The surface that this binder covers on its target, the major exported protein from Planctomycetaceae, is mostly β-sheet. An exposed strand offers backbone hydrogen bonds, and beside it lies a face of aromatic and aliphatic side chains. The starting design, a 75-residue minibinder, paired its second strand with that edge and laid its second helix across the face.

Target sequence: MAADILLKIEGVEGDSKTDGHEGEIDILSASLGATNPSSRAYGGGAGTAKVNVHDLVITKRADKASPTFFLKTCEGTHYDSATLVFRKAGGDGGPVEYMKYEMTHVFVSSWQQSGGGNQFAMENVSLSFEKLKVTFTGQDDAGAATEPVETEWDIAANKKP

Starting binder: MLYFVELRDRRTGEPVQHAIVNGDERDAEAFADEARRRHPGLDVEYEPIDPDDEGHMRRVMRYIAAVMEYRLRHR

Structure prediction before any mutation:
């Protein structure tokens, strides 16, 4: 089956055989958000309970990109861009790409492999970024793309002086 | 099939995290169960993504935006 979530990172080669996305990375899940680590032991009123903003976390099977992610985590090298594409099976026109996340100035902040022995290996990869744009594109009754809805965030906007 | 997962602060109801899971309902439930185990202070719900339902997708987009706003507010 063609993958429904695909990740493209400039300069990173994966194993995807999905038509139109050959050599990209098949993704099983993607998660983004923050947690509040200080809610556990120390409630201390005015204490600065700072939320841990975590990176985009993806889950993938081991593939050709795995050694590259491991190496780049160790090196701290950034990539100019990364794109997640979310797809569904389409009618006559093939799969429909209805949503994407476009990230700018991407770092691999962690790479973790898990799984039993030598069998199937699953990997968690954390990606930090400075900008994120999320776009949804719908379809009308004839299957044509409608006006996209998009929102963009520039996380690095406050880094000057 | 893709599932949209909402993770909210149990005390405040704030949208603190989202996930998109590729699989069937069992995969989404497994993701949600793991998230609840690791973060007992979160309420976790999921639903299938219906990209042909623009109302549903606008709600998804609003949730993602709320998570990003929460993230920026607390960085």
């Amino acid at each position: 089956m063609a993958a429904d979530i695909l990740l493209k990172i400039e300069g990173v080669e994966g194993d995807s055989k999905t038509d139109g996305h050959e050599g990209e990375i098949d993704i099983l899940s993607a998660s983004l958000g923050a947690t509040n680590p200080s809610s556990r032991a120390y409630g201390g009123g005015a204490g600065t309970a700072k939320v841990n903003v975590h990176d985009l976390v993806i889950t993938k099977r081991a593939d050709k990109a795995s050694p590259t992610f491991f190496l780049k985590t160790c090196e701290g090298t950034h990539y100019d861009s990364a794109t997640l594409v979310f797809r569904k099976a389409g009618g006559d026109g093939g799969p429909v790409e209805y949503m994407k996340y476009e990230m700018t100035h991407v770092f691999v902040s962690s790479w973790q492999q898990s799984g039993g022995g030598n069998q199937f290996a699953m990997e968690n990869v954390s990606l930090s970024f400075e900008k994120l744009k999320v776009t949804f594109t719908g379809q009308d009754d004839a299957g044509a793309a409608t006006e996209p809805v998009e929102t963009e965030w520039d996380i690095a906007a406050n880094k000057k002086p | 099939m893709l599932y949209f997962v909402e993770l909210r602060d149990r005390r405040t109801g704030e949208p603190v995290q989202h996930a998109i899971v590729n699989g069937d309902e069992r995969d989404a439930e497994a993701f949600a169960d793991e998230a609840r185990r690791r973060h007992p202070g979160l309420d976790v719900e999921y639903e299938p993504i219906d990209p042909d339902d623009e109302g549903h997708m606008r709600r998804v987009m609003r949730y993602i935006a709320a998570v990003m706003e929460y993230r920026l507010r607390h960085r």

All structures and outcomes here were computed, and nothing was measured in a lab.

The first variant was M57L+R71Y, both in the binder's second helix. Met57 had rested on the target's Tyr98 and Phe136, while Arg71 touched target Val53 and hydrogen-bonded to the backbone of His54. Modeling suggested that the binder lost much of its affinity. Leu57 kept only Phe136, and Tyr71 traded the arginine's partners for target Ile155. Either loss could have mattered, and the starting design remained the running best.

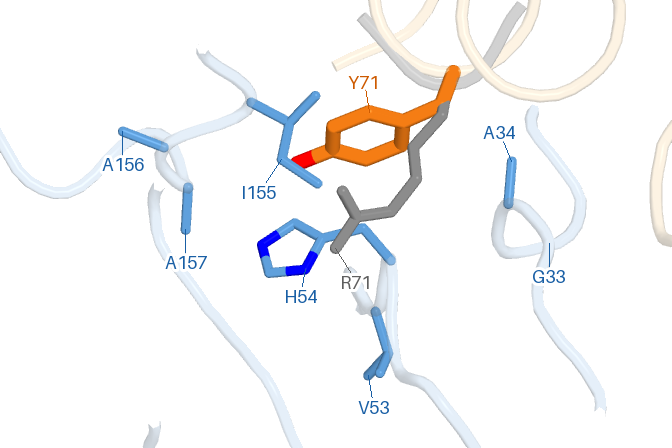
R71Y near target Val53, His54 and Ile155, with the old side chain in gray, the new one in orange and target residues in blue. The close-ups each come from a single predicted structure, whose polar contacts are dashed; some don't hold up in repeat predictions, and the text doesn't count them.

L2H changed a leucine in the binder's first strand that lay against the target's Asp4, Ile5 and Phe86. When it was introduced, the predicted complex was tighter. His2 kept those neighbors, reached target Ala3 and Tyr98, and hydrogen-bonded to both Tyr98 and the backbone of Asp4. A compact ring with polar nitrogens probably suits a spot where greasy side chains sit beside hydrogen-bonding groups. L2H was carried forward.

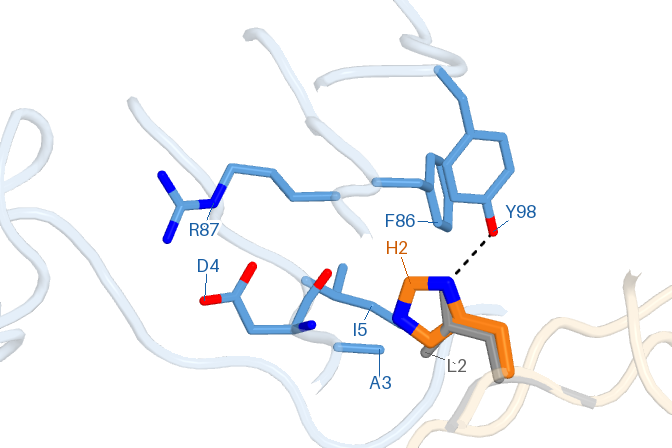
L2H among target Ala3, Asp4, Ile5, Phe86 and Tyr98.

I64F+Y70N returned to the second helix, where Ile64 only grazed the target's Met99, Tyr101, Val134 and Trp153, and Tyr70 leaned on target Ala34. The pair was predicted to lower binding and was dropped. Phe64 packed against target Leu32, Tyr101, Leu132 and Val134, but Asn70 found no lasting partner, and binder Ala65 and Met68 lost contact with target Trp153 and Ile155, respectively. The bulkier ring may have displaced the helix, though removing the tyrosine could also be responsible.

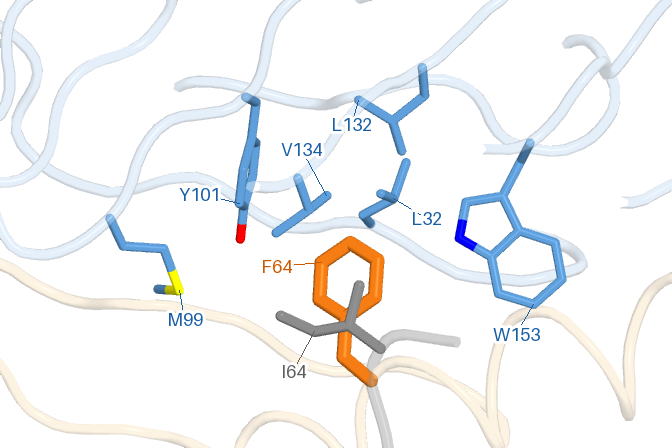
I64F with target Leu32, Tyr101, Leu132 and Val134.

H2W+V16I replaced the new histidine, with its bonds to target Asp4 and Tyr98, along with binder Val16, whose backbone paired with target Ala34. In the model, this appeared to impair binding severely. Neither new residue could be placed reliably, so there were no trustworthy contacts to explain the result. Tryptophan may simply be too large for the histidine's site.

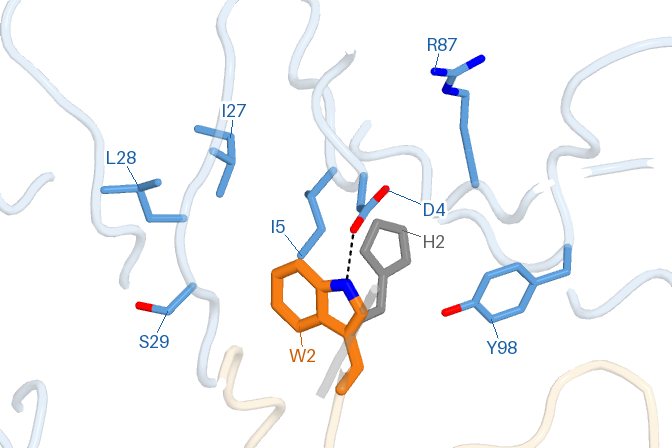
H2W near target Asp4, Ile5, Arg87 and Tyr98.

M57L+R71W altered the methionine on target Tyr98 and Phe136 and the arginine beside target Gly33, Val53 and His54. Modeling suggested that the binder lost affinity relative to the running best. Leu57 held both aromatic partners this time, while Trp71 touched target Ala34, Val53 and Ile155 without bonding to His54. A large ring may fit poorly at 71, but both aromatic substitutions came with M57L, so the blame could not be assigned.

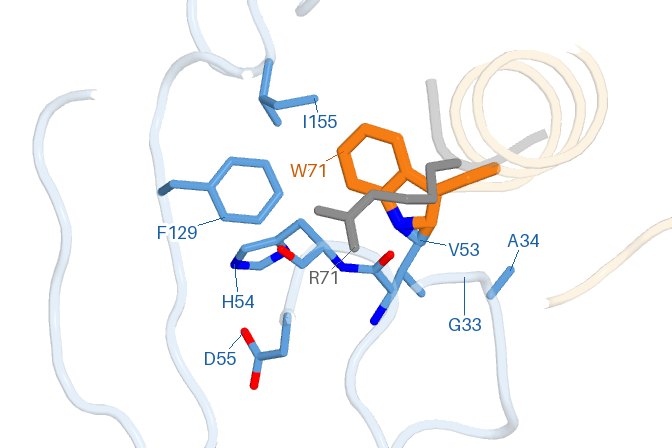
R71W with target Ala34, Val53, His54 and Ile155.

E54Q removed the charge from a binder glutamate that only brushed target Thr146. With it in place, the modeled complex was essentially no different. Gln54 settled against target Phe136, a contact that apparently added little, and the mutation was not kept.

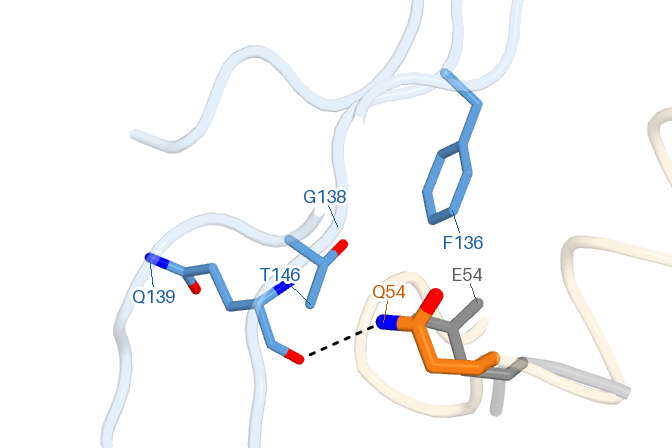
E54Q near target Phe136 and Thr146.

R71M changed only the arginine that lay against target Gly33 and Val53 and bonded to the His54 backbone. Introducing it was predicted to raise binding. Met71 packed against target Leu32, Gly33 and His54, while binder His18 lost a hydrogen bond to target Ser31. A flexible, uncharged chain may fit here without the cost of stripping water from arginine's charged tip. R71M joined L2H in the running best.

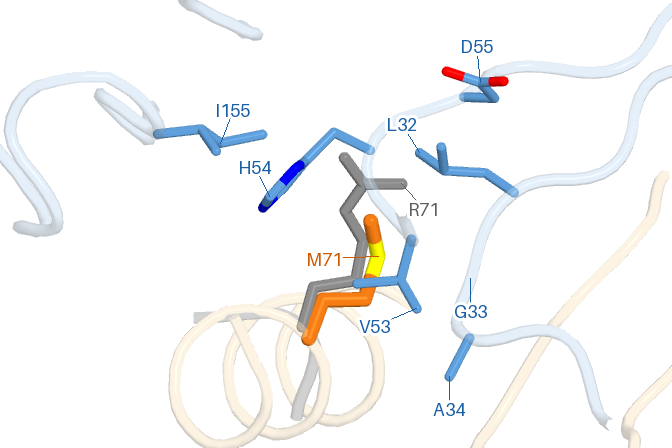
R71M beside target Leu32, Gly33, Val53 and His54.

N22L targeted the binder's second strand, where Asn22 touched target Ile5, hydrogen-bonded to the Ala3 backbone and paired its own backbone with Leu28. It appeared to leave modeled binding unaffected. Leu22 preserved the pairing and lay against target Ala3, Asp4, Ile5 and Leu28, so extra packing perhaps offset the lost bond to Ala3. Asn22 stayed.

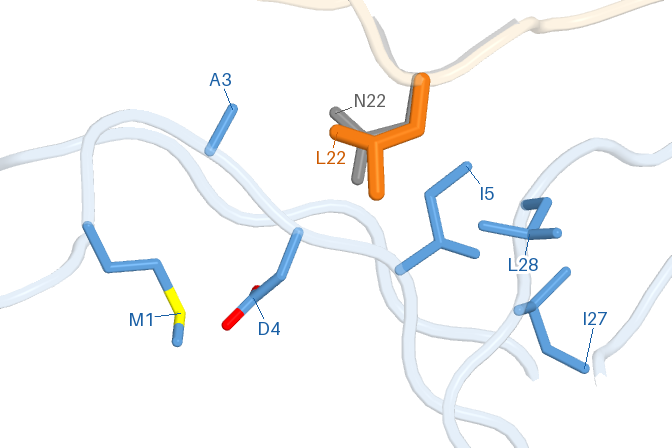
N22L among target Ala3, Asp4, Ile5 and Leu28.

D52L replaced a binder loop aspartate that formed a salt bridge with target Lys88. Modeling suggested that the binder retained its affinity. Leu52 touched target Gln139 instead. Salt bridges near solvent often contribute little because water competes for both charges, which may have been the case here. The running best did not change.

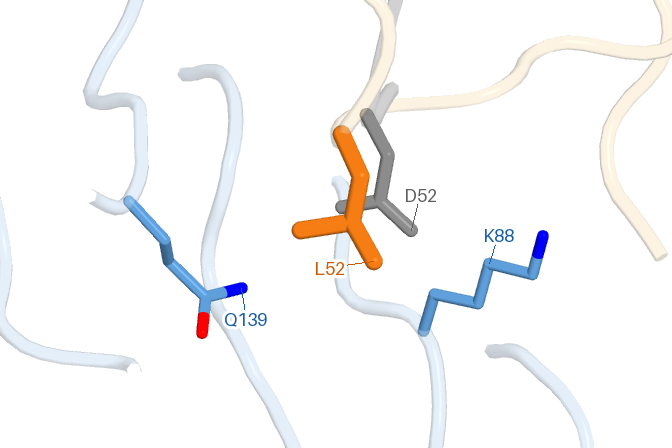
D52L with target Lys88 and Gln139.

A19V+Y70V combined a strand position that touched target Ser31 with the helix tyrosine on target Ala34. When both were introduced, the computed complex was weaker. Val19 still met Ser31, but Val70 had no stable hold on the target. Both variants lacking Tyr70 had now fared worse, hinting that its ring was useful, although neither changed it alone.

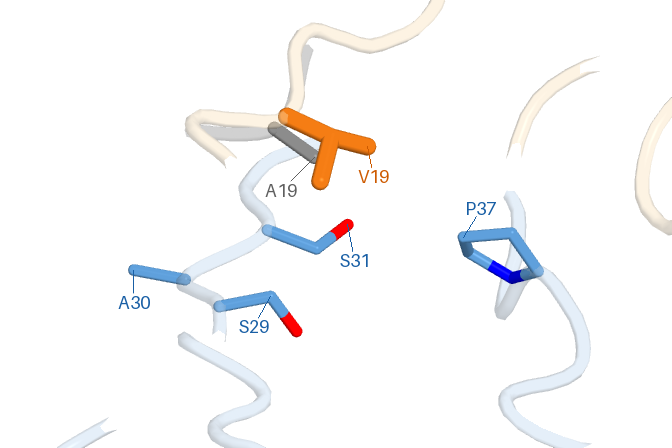
A19V near target Ser29, Ala30 and Ser31.

A65S added a hydroxyl to the binder alanine that sat against target Trp153. This was predicted to leave binding intact. Ser65 only skimmed target Thr151 and Trp153, and binder Arg75 picked up a hydrogen bond to target Asn158. A small polar residue seemed tolerable but offered no advantage, so alanine remained.

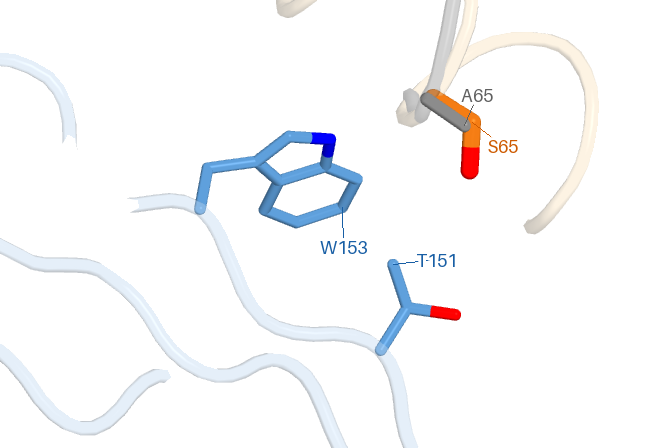
A65S beside target Thr151 and Trp153.

In Q17R+I49A, the binder's strand glutamine had touched target Gly33 and bonded to the Ala34 backbone, and its loop isoleucine had rested on target Tyr98. The modeled pair appeared to enhance binding. Arg17 stretched along target Ser31 through Ala34, hydrogen-bonding to that backbone and to the Ser31 side chain, and formed a salt bridge with target Asp55. Ala49 scarcely reached Tyr98, and binder His18 lost its packing on target Leu32 and its bond to Tyr101. The arginine's network is a tempting explanation, but neither mutation was tested alone. Both were carried forward.

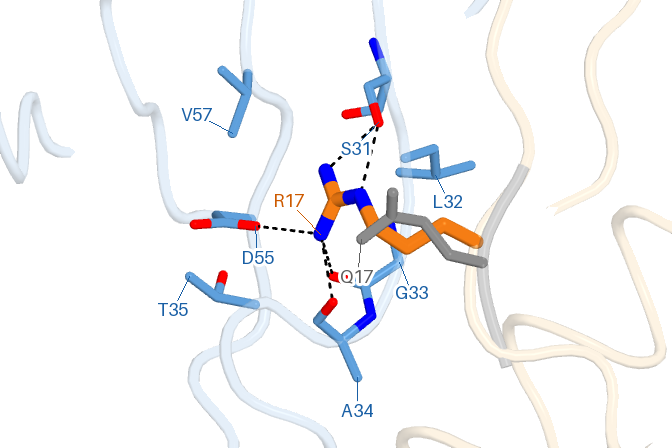
Q17R with target Ser31, Leu32, Gly33, Ala34 and Asp55.

M68Y changed a helix methionine nestled among the target's Leu32, Leu132, Trp153 and Ile155. Modeling suggested that the binder lost affinity. Tyr68 kept Trp153 and Ile155 but reached neither leucine, and binder Leu72 came away from Ile155. Methionine can probably bend into this hydrophobic patch in a way that a rigid ring cannot.

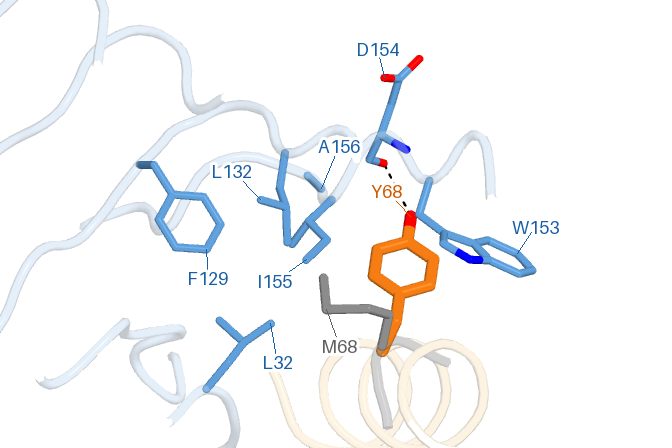
M68Y among target Leu32, Leu132, Trp153 and Ile155.

R75A shortened the binder's C-terminal arginine, which touched target His54 and Ile155, bonded to the Ile155 backbone and sat near the like charge of target Lys159. The predicted complex was about as tight as before. Ala75 made no persistent contact, so relief from repulsion may have balanced the lost interactions, or the terminus may matter little. The mutation was set aside.

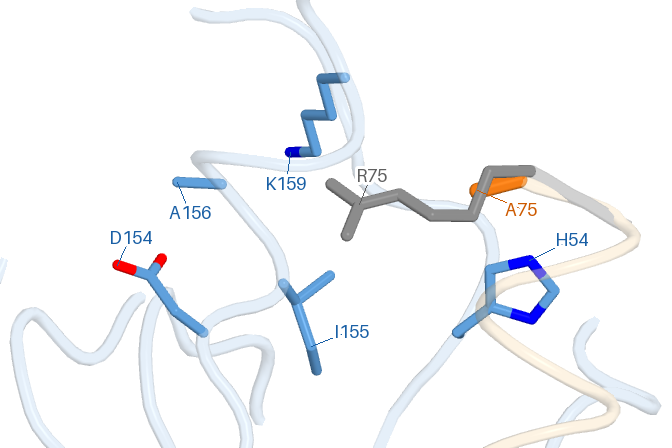
R75A near target His54, Ile155 and Lys159.

I20T altered a strand residue that paired with the backbone of target Ala30 and pressed its side chain against target Phe86 and Met99. Introducing it was expected to leave binding intact. Thr20 kept the pairing and touched target Ile5 and Phe86, while binder Phe4 took up contact with Met99. Threonine is β-branched like isoleucine and likely supported the strand equally well. Ile20 was retained.

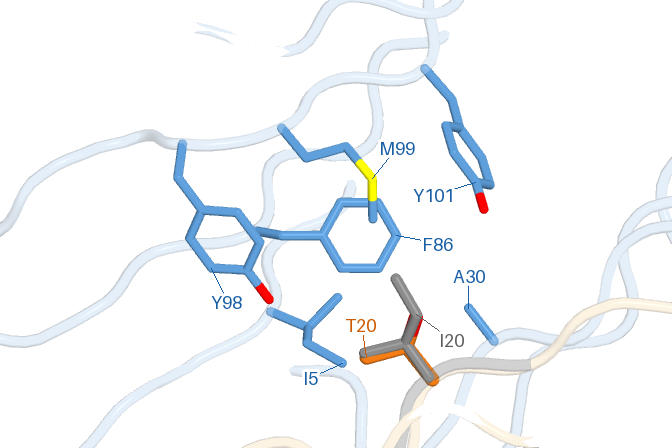
I20T with target Ile5, Ala30, Phe86 and Met99.

H2Y+A65L enlarged both the histidine bonded to target Asp4 and Tyr98 and the alanine on target Trp153. In the model, the combination appeared to impair binding greatly. Tyr2 bonded to the backbones of target Asp4 and Arg87 but lost the Tyr98 hydrogen bond and the Phe86 contact. Leu65 met target Thr151 instead of Trp153, and binder Met57 and Met61 lost target Phe136 and Val134, respectively. Added bulk at either site could have shifted the helix on the sheet.

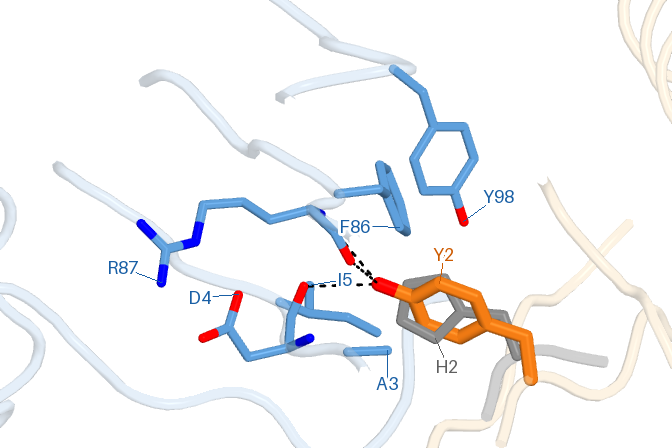
H2Y among target Asp4, Phe86, Arg87 and Tyr98.

V16I+R17K changed neighbors in the second strand. Val16 paired with target Ala34 and touched Pro37, while Arg17 held its hydrogen bonds and the bridge to target Asp55. Modeling suggested that the binder retained its affinity. Ile16 behaved like valine, whereas Lys17 merely lay along target Gly33 and Ala34, and binder Tyr70 lost its Ala34 contact. That cast doubt on how much either the arginine's polar network or this tyrosine contact contributed. The pair was not adopted.

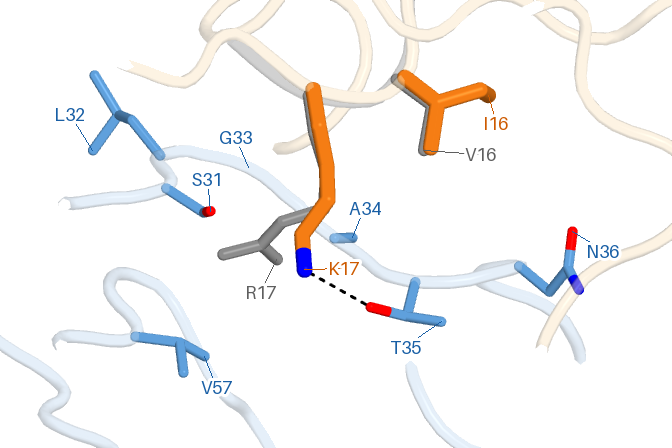
V16I+R17K beside target Ser31, Gly33, Ala34 and Thr35.

R75L revisited the terminal arginine next to target His54, Ile155 and Lys159. When it was introduced, the computed complex was practically no different. Leu75 packed against target Ile155, Asn158 and Lys159, but with arginine, alanine and leucine performing alike, this position seemed to contribute little. Arg75 stayed.

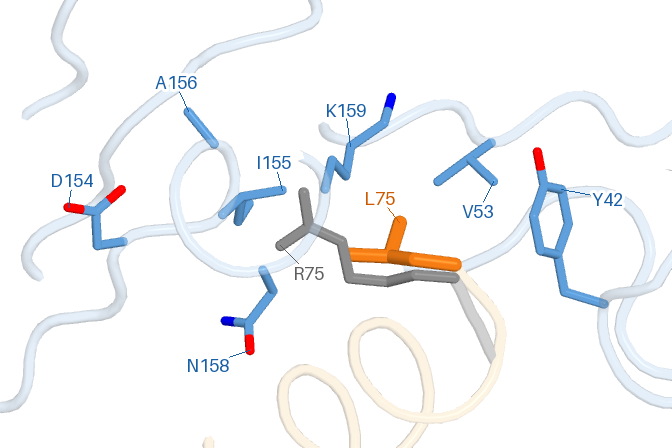
R75L near target Ile155, Asn158 and Lys159.

The best design overall was L2H+Q17R+I49A+R71M. It was predicted to bind far better than the starting design, and its interface was modeled with confidence.

Final binder: MHYFVELRDRRTGEPVRHAIVNGDERDAEAFADEARRRHPGLDVEYEPADPDDEGHMRRVMRYIAAVMEYMLRHR

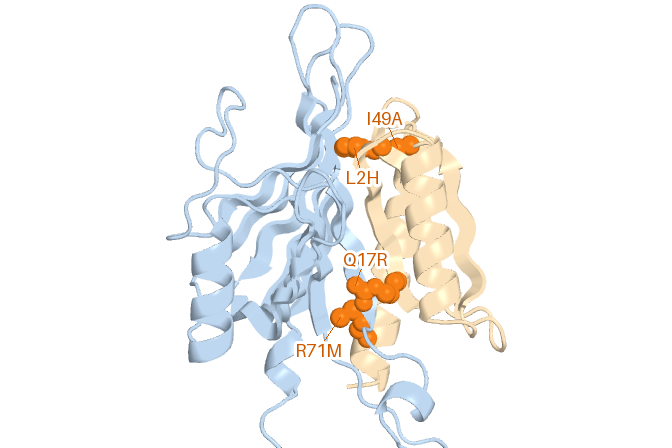
The whole final complex, with the target in pale blue, the binder in pale orange and the side chains that differ from the start as orange spheres.

Against this target, the predictions favor a binder that extends the sheet and covers its hydrophobic face. Binder positions 16, 18, 20 and 22 paired through their backbones with target Ala34, Leu32, Ala30 and Leu28, and the side chains at 16, 20 and 22 allowed some variation. On the helix, binder Met57, Met61, Ala65 and Met68 covered the patch running from target Tyr98 and Phe136 to Trp153 and Leu32.

The clearest preferences, each from a single mutation, were a compact hydrogen-bonding histidine at binder position 2 and flexible, nonpolar methionines at 68 and 71. Paired mutations gave weaker support for a long, positively charged residue at 17 alongside alanine at 49, for keeping Tyr70, and for staying small at 65. The predictions argue against tyrosine at 68 and, less certainly, against large aromatic rings at 2, 64 and 71 or leucine at 57. The substitutions tried at 52, 54 and 75 changed contacts without appreciably changing predicted binding.